Side-chain replacements in a nanobody directed at a CdiA tRNA nuclease domain

The site posed a problem of mixed chemistry: a binder had to cover aromatic and aliphatic side chains, accommodate nearby charges of both signs, and satisfy exposed backbone groups. The target was the tRNA nuclease CdiA C-terminal domain-containing protein from a Candidatus Saccharibacteria bacterium, and the binder was a 113-residue nanobody. All structures and binding effects described here, however plausible, were computed and not measured.

Target sequence: MAKYRVILPTNLKPSPARYELTAAQLLAEHFKTDVEFISRSNHKTPDFLIDGVKWELKSPTGTGKRNIERQLQTGIKQSKNIVFDARRSKIHIARIKNVLNYQFRLAKSIERIVLIDKSKNIIELTR

Starting nanobody: DVQLVESGGGLVQPGGSLRLSCAASESSISSFVMAWYRQGPGEQRELVAVINSGGSADYADSVKGRFTISRDNAKNMVYLLMSNLRPEDTAVYYCNRRAGGPWGQGTQVTVSS

Predicted structure:
Amino acid sequence: MAKYRVILPTNLKPSPARYELTAAQLLAEHFKTDVEFISRSNHKTPDFLIDGVKWELKSPTGTGKRNIERQLQTGIKQSKNIVFDARRSKIHIARIKNVLNYQFRLAKSIERIVLIDKSKNIIELTR
Amino acid sequence: DVQLVESGGGLVQPGGSLRLSCAASESSISSFVMAWYRQGPGEQRELVAVINSGGSADYADSVKGRFTISRDNAKNMVYLLMSNLRPEDTAVYYCNRRAGGPWGQGTQVTVSS
């Protein structure tokens, strides 16, 4: 039985995909609080509201090394707090961590980055 | 945004105790889930303890039974009482909202004989 809920507002469209619901459930357990889906900023990536704080989910499927940089730049425009979900990426987790750490150091506007690895572990990166 | 300042760190012998304080200003923290984190040398920041707005707490396995998180919403404060300290508890300790906010300077705890 889940201690923390994933909340879907009545007017949320489109409905979240399975990978997005799984990410929200992992985040709820990680943050020890409910996770709410909120309006989508670009119709492809959901925003979450977690204890009054907006988080942006990035869940890439591609293999391009510069795609990770582009994903973070989009997140900067939308949120200071980014969840990077590596579960669907074909890039090895060590490379993802290296790119994220480098971009995190450069992008002072980002406050927090949380990485979901392929084993569903959540890792918070430190600048 | 809320401003958070950590204090109470220091040098302590193994088996000793410390109480860390987190003073919040600019905004009330009474409705937030609050947490203590620590970062050891060369390590990532890790969650130590969390407390919800109603006072219900949870802990990392490595500190269960030794650390107690508490809050005083009237004073806009969060505390971490650390007992039976060990060298592996050596770290910079940070207070923050569980789900967001900028990081403060932290307070250094060093456990050494």

Residues were numbered sequentially along each chain, without an antibody numbering scheme. Initially, the nanobody's CDR3 residues R97, R98 and A99 hydrogen-bonded to target H30, D51, W55 and R112, while its framework reached target R112 and T126. Each step made two replacements in the nanobody and was compared with the working design, the best one up to that point.

The first step, D58→G + G101→R, ranked far lower. In CDR2, D58 had formed a salt bridge with target K32, which glycine could not supply. In CDR3, G101 had only grazed target E111 and R112, where arginine might have met attraction or repulsion. No reliable binding pose emerged, and the starting design was retained.

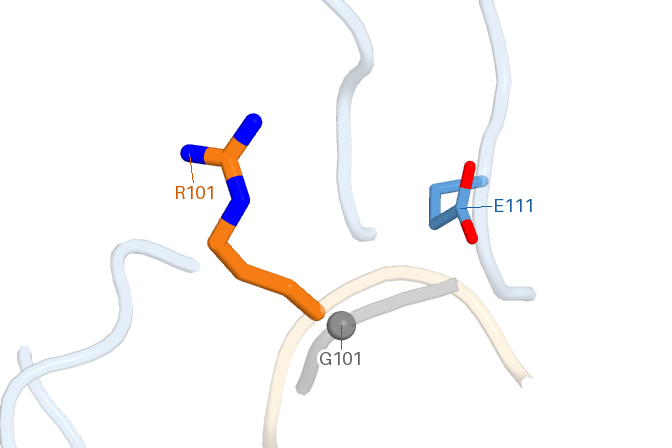
G101→R near target E111, with the old side chain in gray, the new one in orange and target residues in blue. The close-ups each come from a single predicted structure, whose polar contacts are dashed; the text follows the consensus of the predictions, so the two can differ.

S31→K + G100→A was predicted to be strongly deleterious. S31 in CDR1 had made marginal contact with target D51, as had G100 in CDR3 with target V53 and R112. The variant could not be placed confidently, and such faint contacts did not explain why.

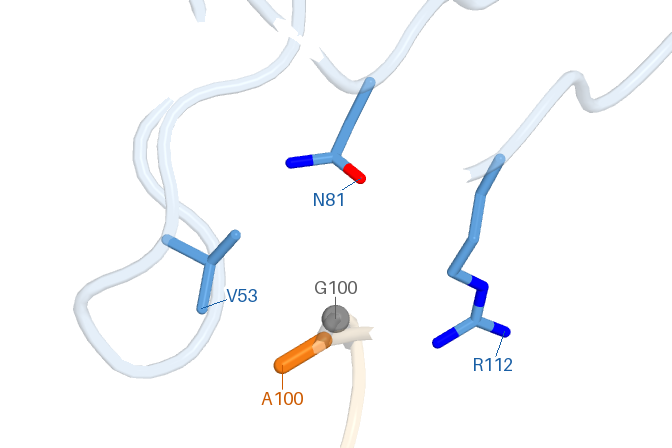
G100→A beside target V53, N81 and R112.

With R98→V + G101→D, the modelled interaction became much weaker. R98 had hydrogen-bonded to target H30 and lain against H30 and F31. Valine offered neither that reach nor side-chain hydrogen bonds, and aspartate may have been repelled by target E111. Without a credible pose, both explanations remained conjecture.

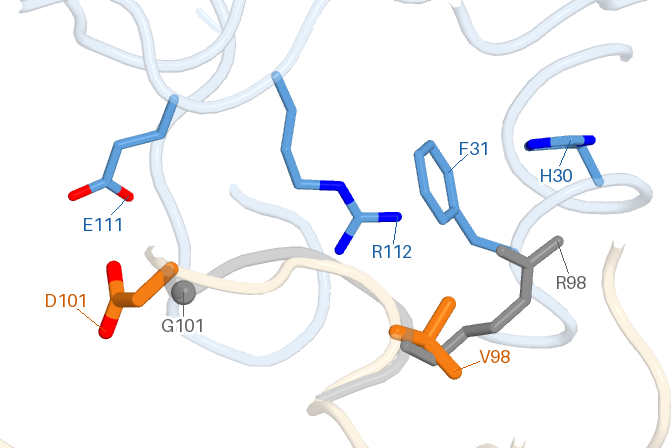
R98→V + G101→D laid onto the earlier pose, with target H30, F31, E111 and R112.

A99→F + G100→R was predicted to destabilize the complex severely. A99 had nestled against target I50 and V53 while its backbone bonded to W55. Two bulky side chains may have crowded this close approach, although the resulting pose was too uncertain to show it.

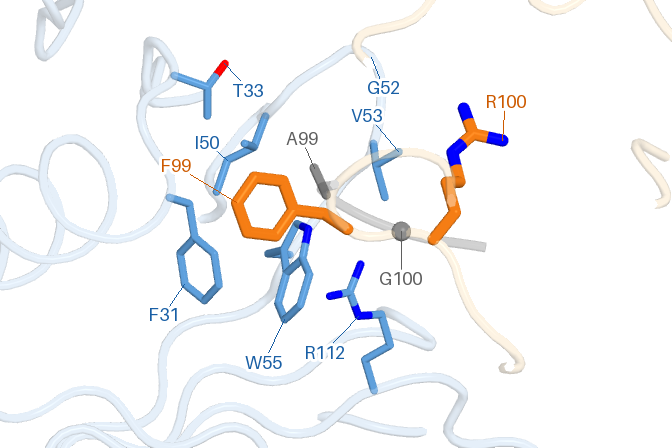
A99→F + G100→R among target F31, I50, V53, W55 and R112.

For F32→W + G100→D, the predicted effect was strongly negative. F32 in CDR1 had scarcely contacted target D51. Aspartate might have complemented target R112, but it also removed glycine's backbone freedom. No dependable pose was obtained, and the starting design remained the reference.

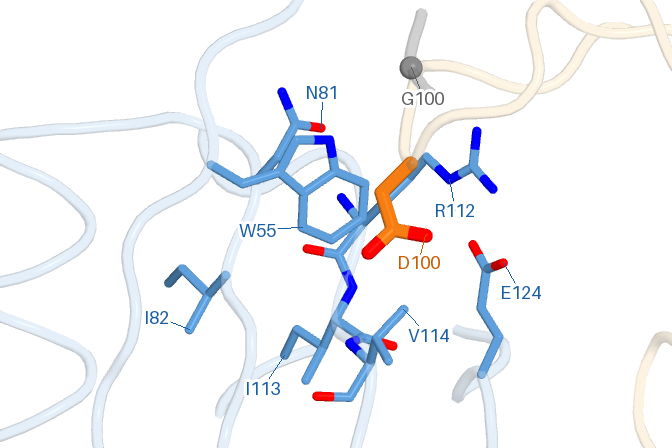
G100→D laid onto the earlier pose, near target W55, N81, R112 and E124.

F32→L + R98→I ranked higher and became the working design. L32 stayed on the fringe of target D51. I98 gave up arginine's hydrogen bonds to target H30, but rested against F31 and D51 and kept the backbone bond to R112. It also removed a positive charge near that target arginine, and relief of this repulsion plausibly helped, although neither replacement was tested alone. In the framework, L47 gained contact with target F31 and K32 and Q44 with target I123, while Q44 and R45 lost their hydrogen bonds to target T126.

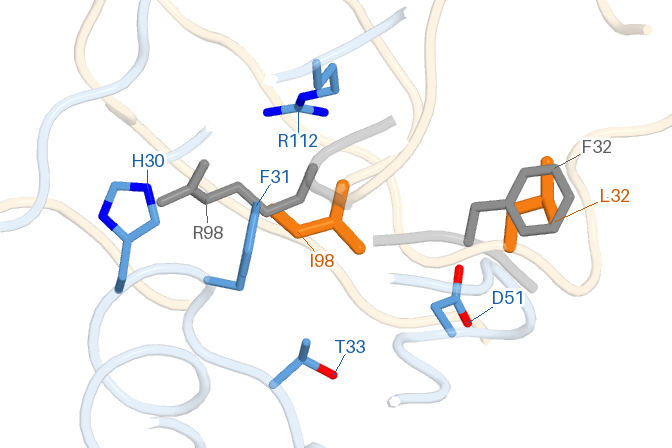
F32→L + R98→I with target H30, F31, T33, D51 and R112.

The modelled interaction weakened with L32→I + I98→R. The restored arginine recovered its bonds to target H30 but again sat close to the like charge of target R112, and the new packing by nanobody L47 and Q44 was lost from target F31, K32 and I123. Since residue 32 remained peripheral, the result suggested that isoleucine suited position 98 better than arginine.

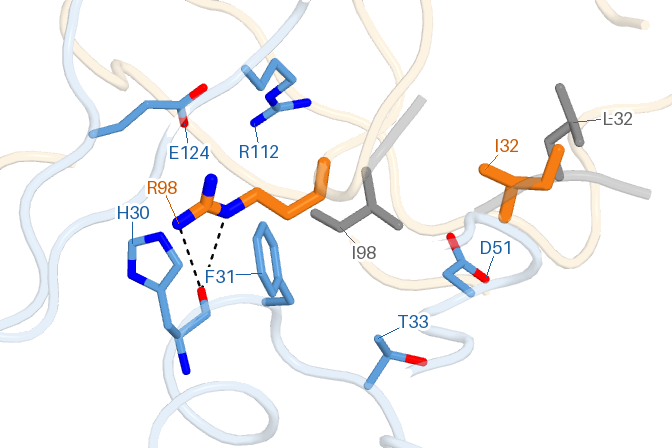
L32→I + I98→R with target H30, F31, D51 and R112.

Y59→H + N96→Y had a large negative predicted effect and gave no trustworthy pose. Y59 in CDR2 had only brushed target K32, and N96 in CDR3 target R112. Tyrosine may have been too large at the base of the loop, but the contacts did not establish a cause.

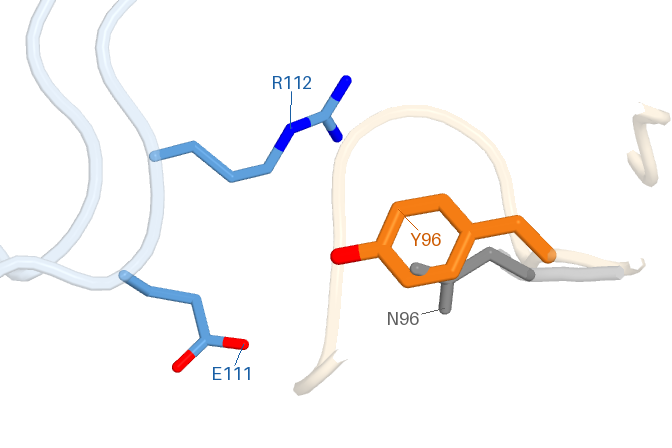
N96→Y near target E111 and R112.

I98→R + G100→P ranked much lower, with no well-defined pose. In the working design, the backbone of G100 hydrogen-bonded to target R112. Proline, which has a constrained backbone and no amide hydrogen, could have disrupted that bond, while arginine returned a positive charge to the same neighbourhood.

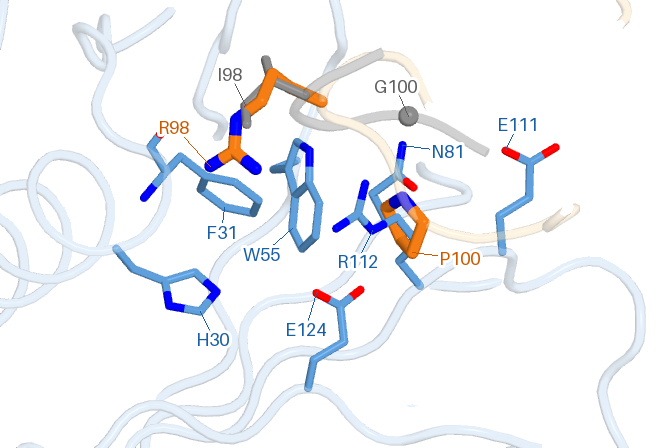
I98→R + G100→P laid onto the earlier pose, with target H30, F31, W55 and R112.

L32→F + I98→F was predicted to be highly deleterious. F32 pressed against target D51, and F98 against target H30 and F31, but the pose shifted. Nanobody V33 and N52 gained contacts with target T33 and Y4, respectively, while the framework lost the bond from Y37 to target R112 and its packing against target I123 and T126. The rings appeared to fit only at the framework's expense.

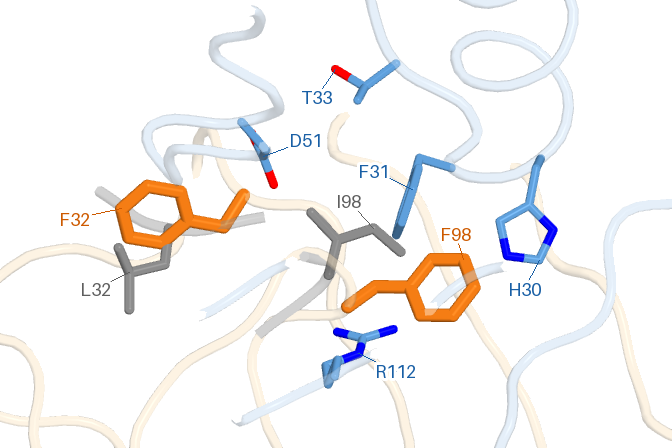
L32→F + I98→F with target H30, F31, T33, D51 and R112.

A57→T + I98→F likewise made the modelled interaction far weaker, this time without a convincing pose. A57 in CDR2 had no consistent target contact. Phenylalanine at 98 was common to this step and the preceding one, suggesting that hydrophobicity there was insufficient without the right shape.

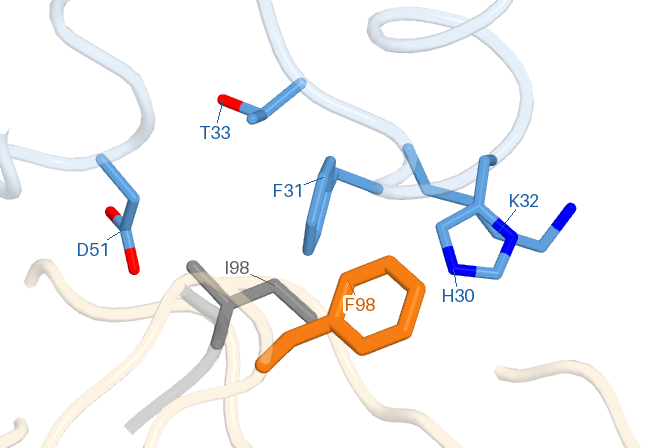
I98→F beside target H30, F31, K32, T33 and D51.

V33→G + P102→S was predicted to stabilize the complex, and both replacements were carried forward. G33 in CDR1 kept the backbone hydrogen bond to target D51 but lost valine's packing against it. S102 in CDR3, like the proline, hardly reached target E111. Nanobody A99 gained contact with target F31 and lost it with V53, and W103 gained target E124. Nanobody R97 lost a salt bridge to target D51, and I98 its packing there. Greater flexibility may have let the loops settle, but the contacts did not clearly account for the gain.

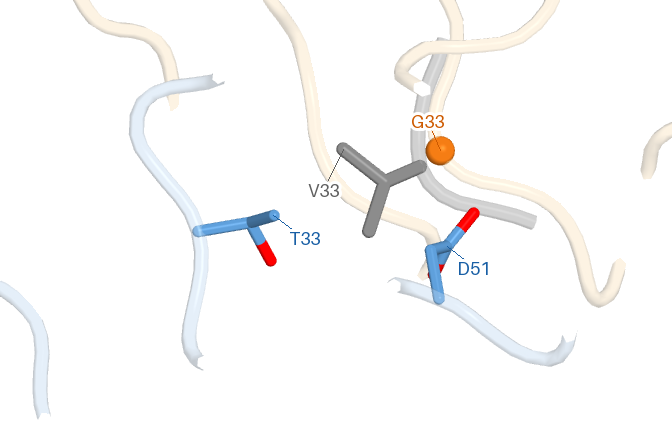
V33→G beside target T33 and D51.

The predicted effect of I98→R + A99→P was sharply negative, and the pose was unresolved. I98 had been lying against target F31 and T33, and A99 against target F31, I50 and W55. Proline probably compromised the backbone bond from position 99 to target W55, in addition to any cost of restoring arginine.

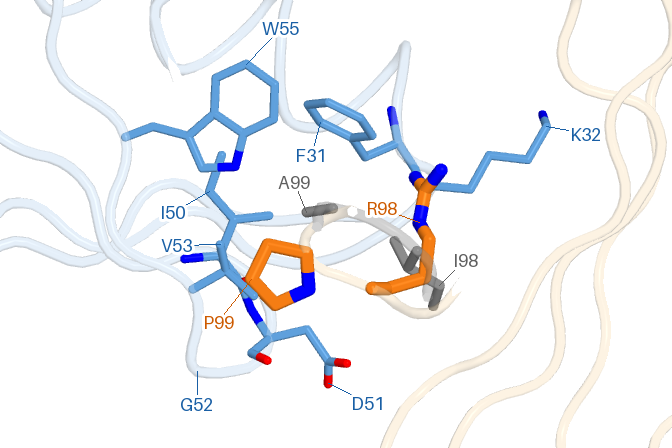
I98→R + A99→P laid onto the earlier pose, with target F31, I50, V53 and W55.

L32→Y + Y59→I ranked lower than the working design. Before and after, residue 32 only skirted target D51 and residue 59 target K32. These unchanged contacts left the decline unexplained.

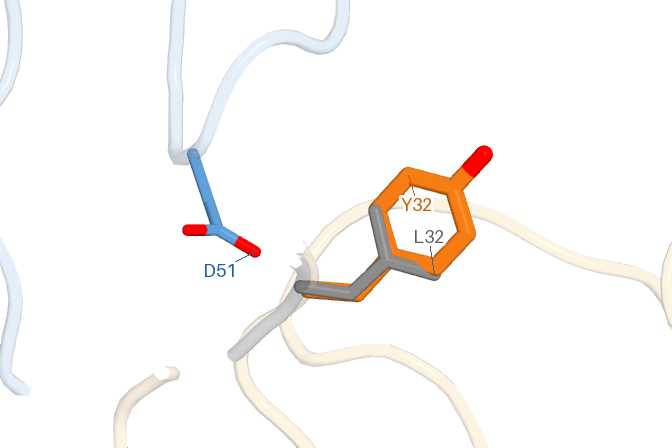
L32→Y near target D51.

G33→Y + A99→D was predicted to destabilize the complex greatly, and no reliable pose was found. Aspartate would have placed a charge in the nonpolar setting of target F31, I50 and W55, where shedding water is costly. Tyrosine may also have obstructed the backbone approach to target D51.

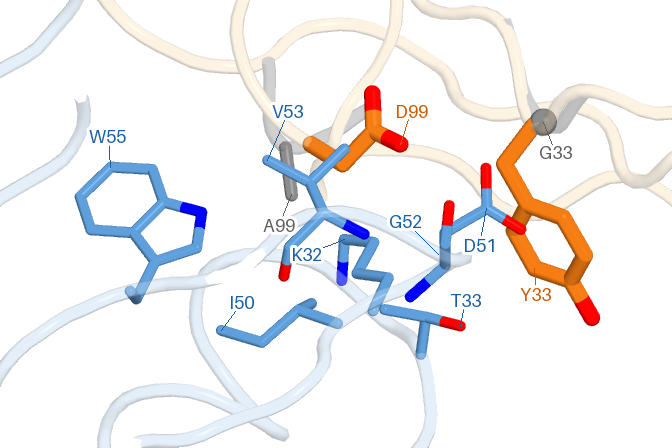
G33→Y + A99→D laid onto the earlier pose, with target T33, I50, D51, V53 and W55.

With D58→A + G101→R, the modelled interaction weakened greatly. D58 had by then formed a salt bridge with target K3 and a hydrogen bond with Y4, and alanine preserved only its packing against target K32. R101 lay against target E111 but lacked glycine's backbone bond to it. Nanobody R97 and I98 also lost their backbone bonds to target R112, and W103 its contact with target E124. Both CDR2 and CDR3 thus lost polar anchors, a likely reason for the large decline.

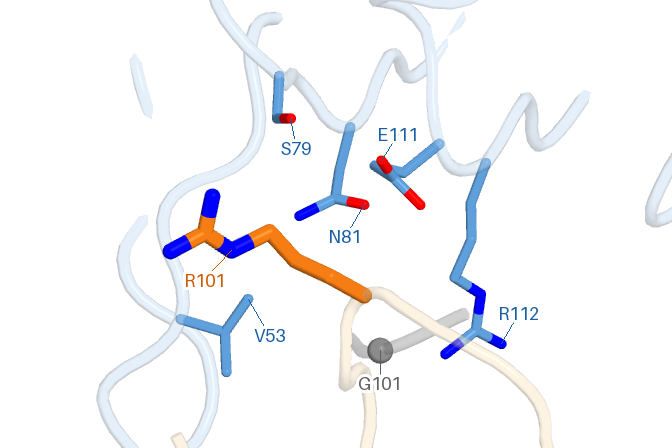
G101→R among target V53, S79, N81, E111 and R112.

G33→N + I98→K was predicted to be deleterious. N33 hydrogen-bonded to target D51 and packed against it. K98 kept the backbone bond to target R112, but exchanged packing on target F31 and T33 for contact with D51 and a bond to the K32 backbone. The new polar contacts apparently did not compensate for the lost nonpolar ones.

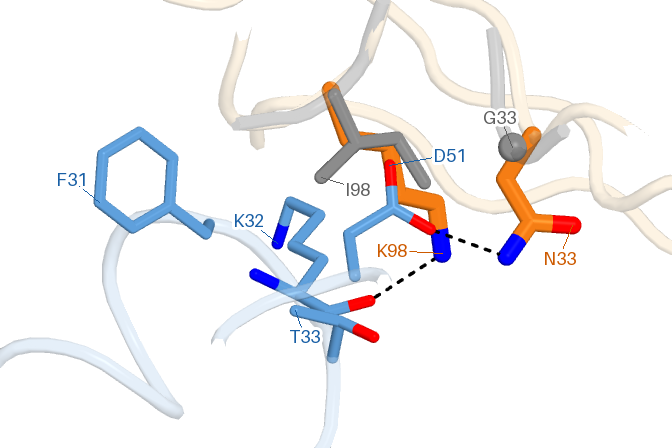
G33→N + I98→K with target F31, K32, T33 and D51.

Y59→S + G100→R had a negative predicted effect. S59 remained marginal to target K32, and R100 preserved the backbone bond to target R112. A side chain could therefore be accommodated at position 100, and the contacts gave no clear reason for the lower rank.

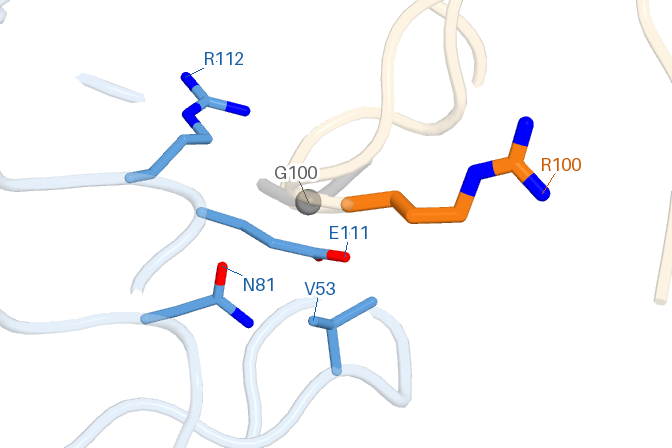
G100→R near target V53, N81, E111 and R112.

D58→E + I98→T ranked lower. The longer glutamate kept the salt bridge to target K3 and the contact with K32, but packed against Y4 instead of hydrogen-bonding to it. Threonine retained contact with target F31 and the backbone bond to R112 but no longer reached T33. Either loss could have contributed.

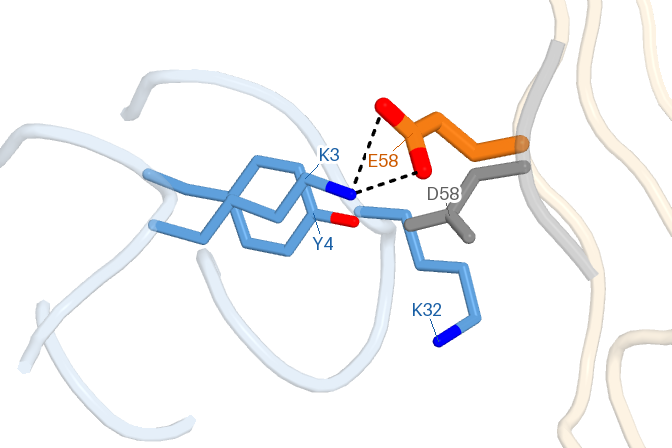
D58→E beside target K3, Y4 and K32.

The best design overall carried F32→L + V33→G + R98→I + P102→S. It ranked far higher than the starting nanobody, and its interface was predicted with confidence.

Final nanobody: DVQLVESGGGLVQPGGSLRLSCAASESSISSLGMAWYRQGPGEQRELVAVINSGGSADYADSVKGRFTISRDNAKNMVYLLMSNLRPEDTAVYYCNRIAGGSWGQGTQVTVSS

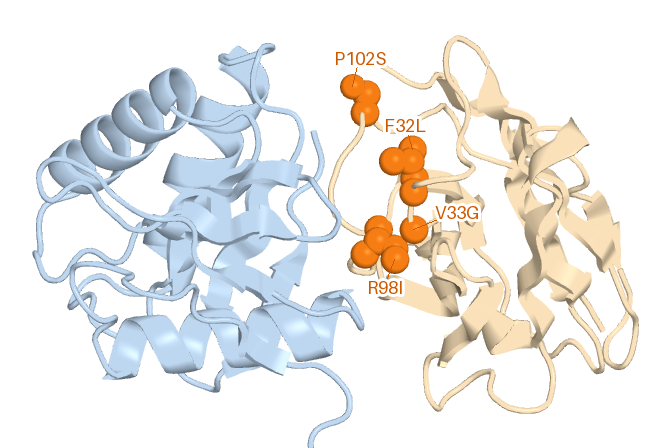
The whole final complex, with the target in pale blue, the nanobody in pale orange and side chains that differ from the start as orange spheres.

Overall, the predictions favored a CDR3 whose backbone, from positions 97 to 101, hydrogen-bonded to target W55, E111 and R112, with R97 also bonding to the backbone of target D51. They preferred isoleucine at 98 against target F31 and T33, alanine at 99 against target F31, I50 and W55, and glycines at 100 and 101. Outside CDR3, they favored aspartate at 58 for target K3 and Y4, and glycine at 33 for a backbone bond to target D51. Nanobody Y37, Q44, R45, L47, V50 and W103 completed the interface, while L32 and S102 were peripheral. Because replacements came in pairs, individual preferences remained inferences. The predictions argued against positive charge or an aromatic ring at 98, bulk, charge or proline at 99, replacement of either CDR3 glycine, and loss of the short acidic side chain at 58.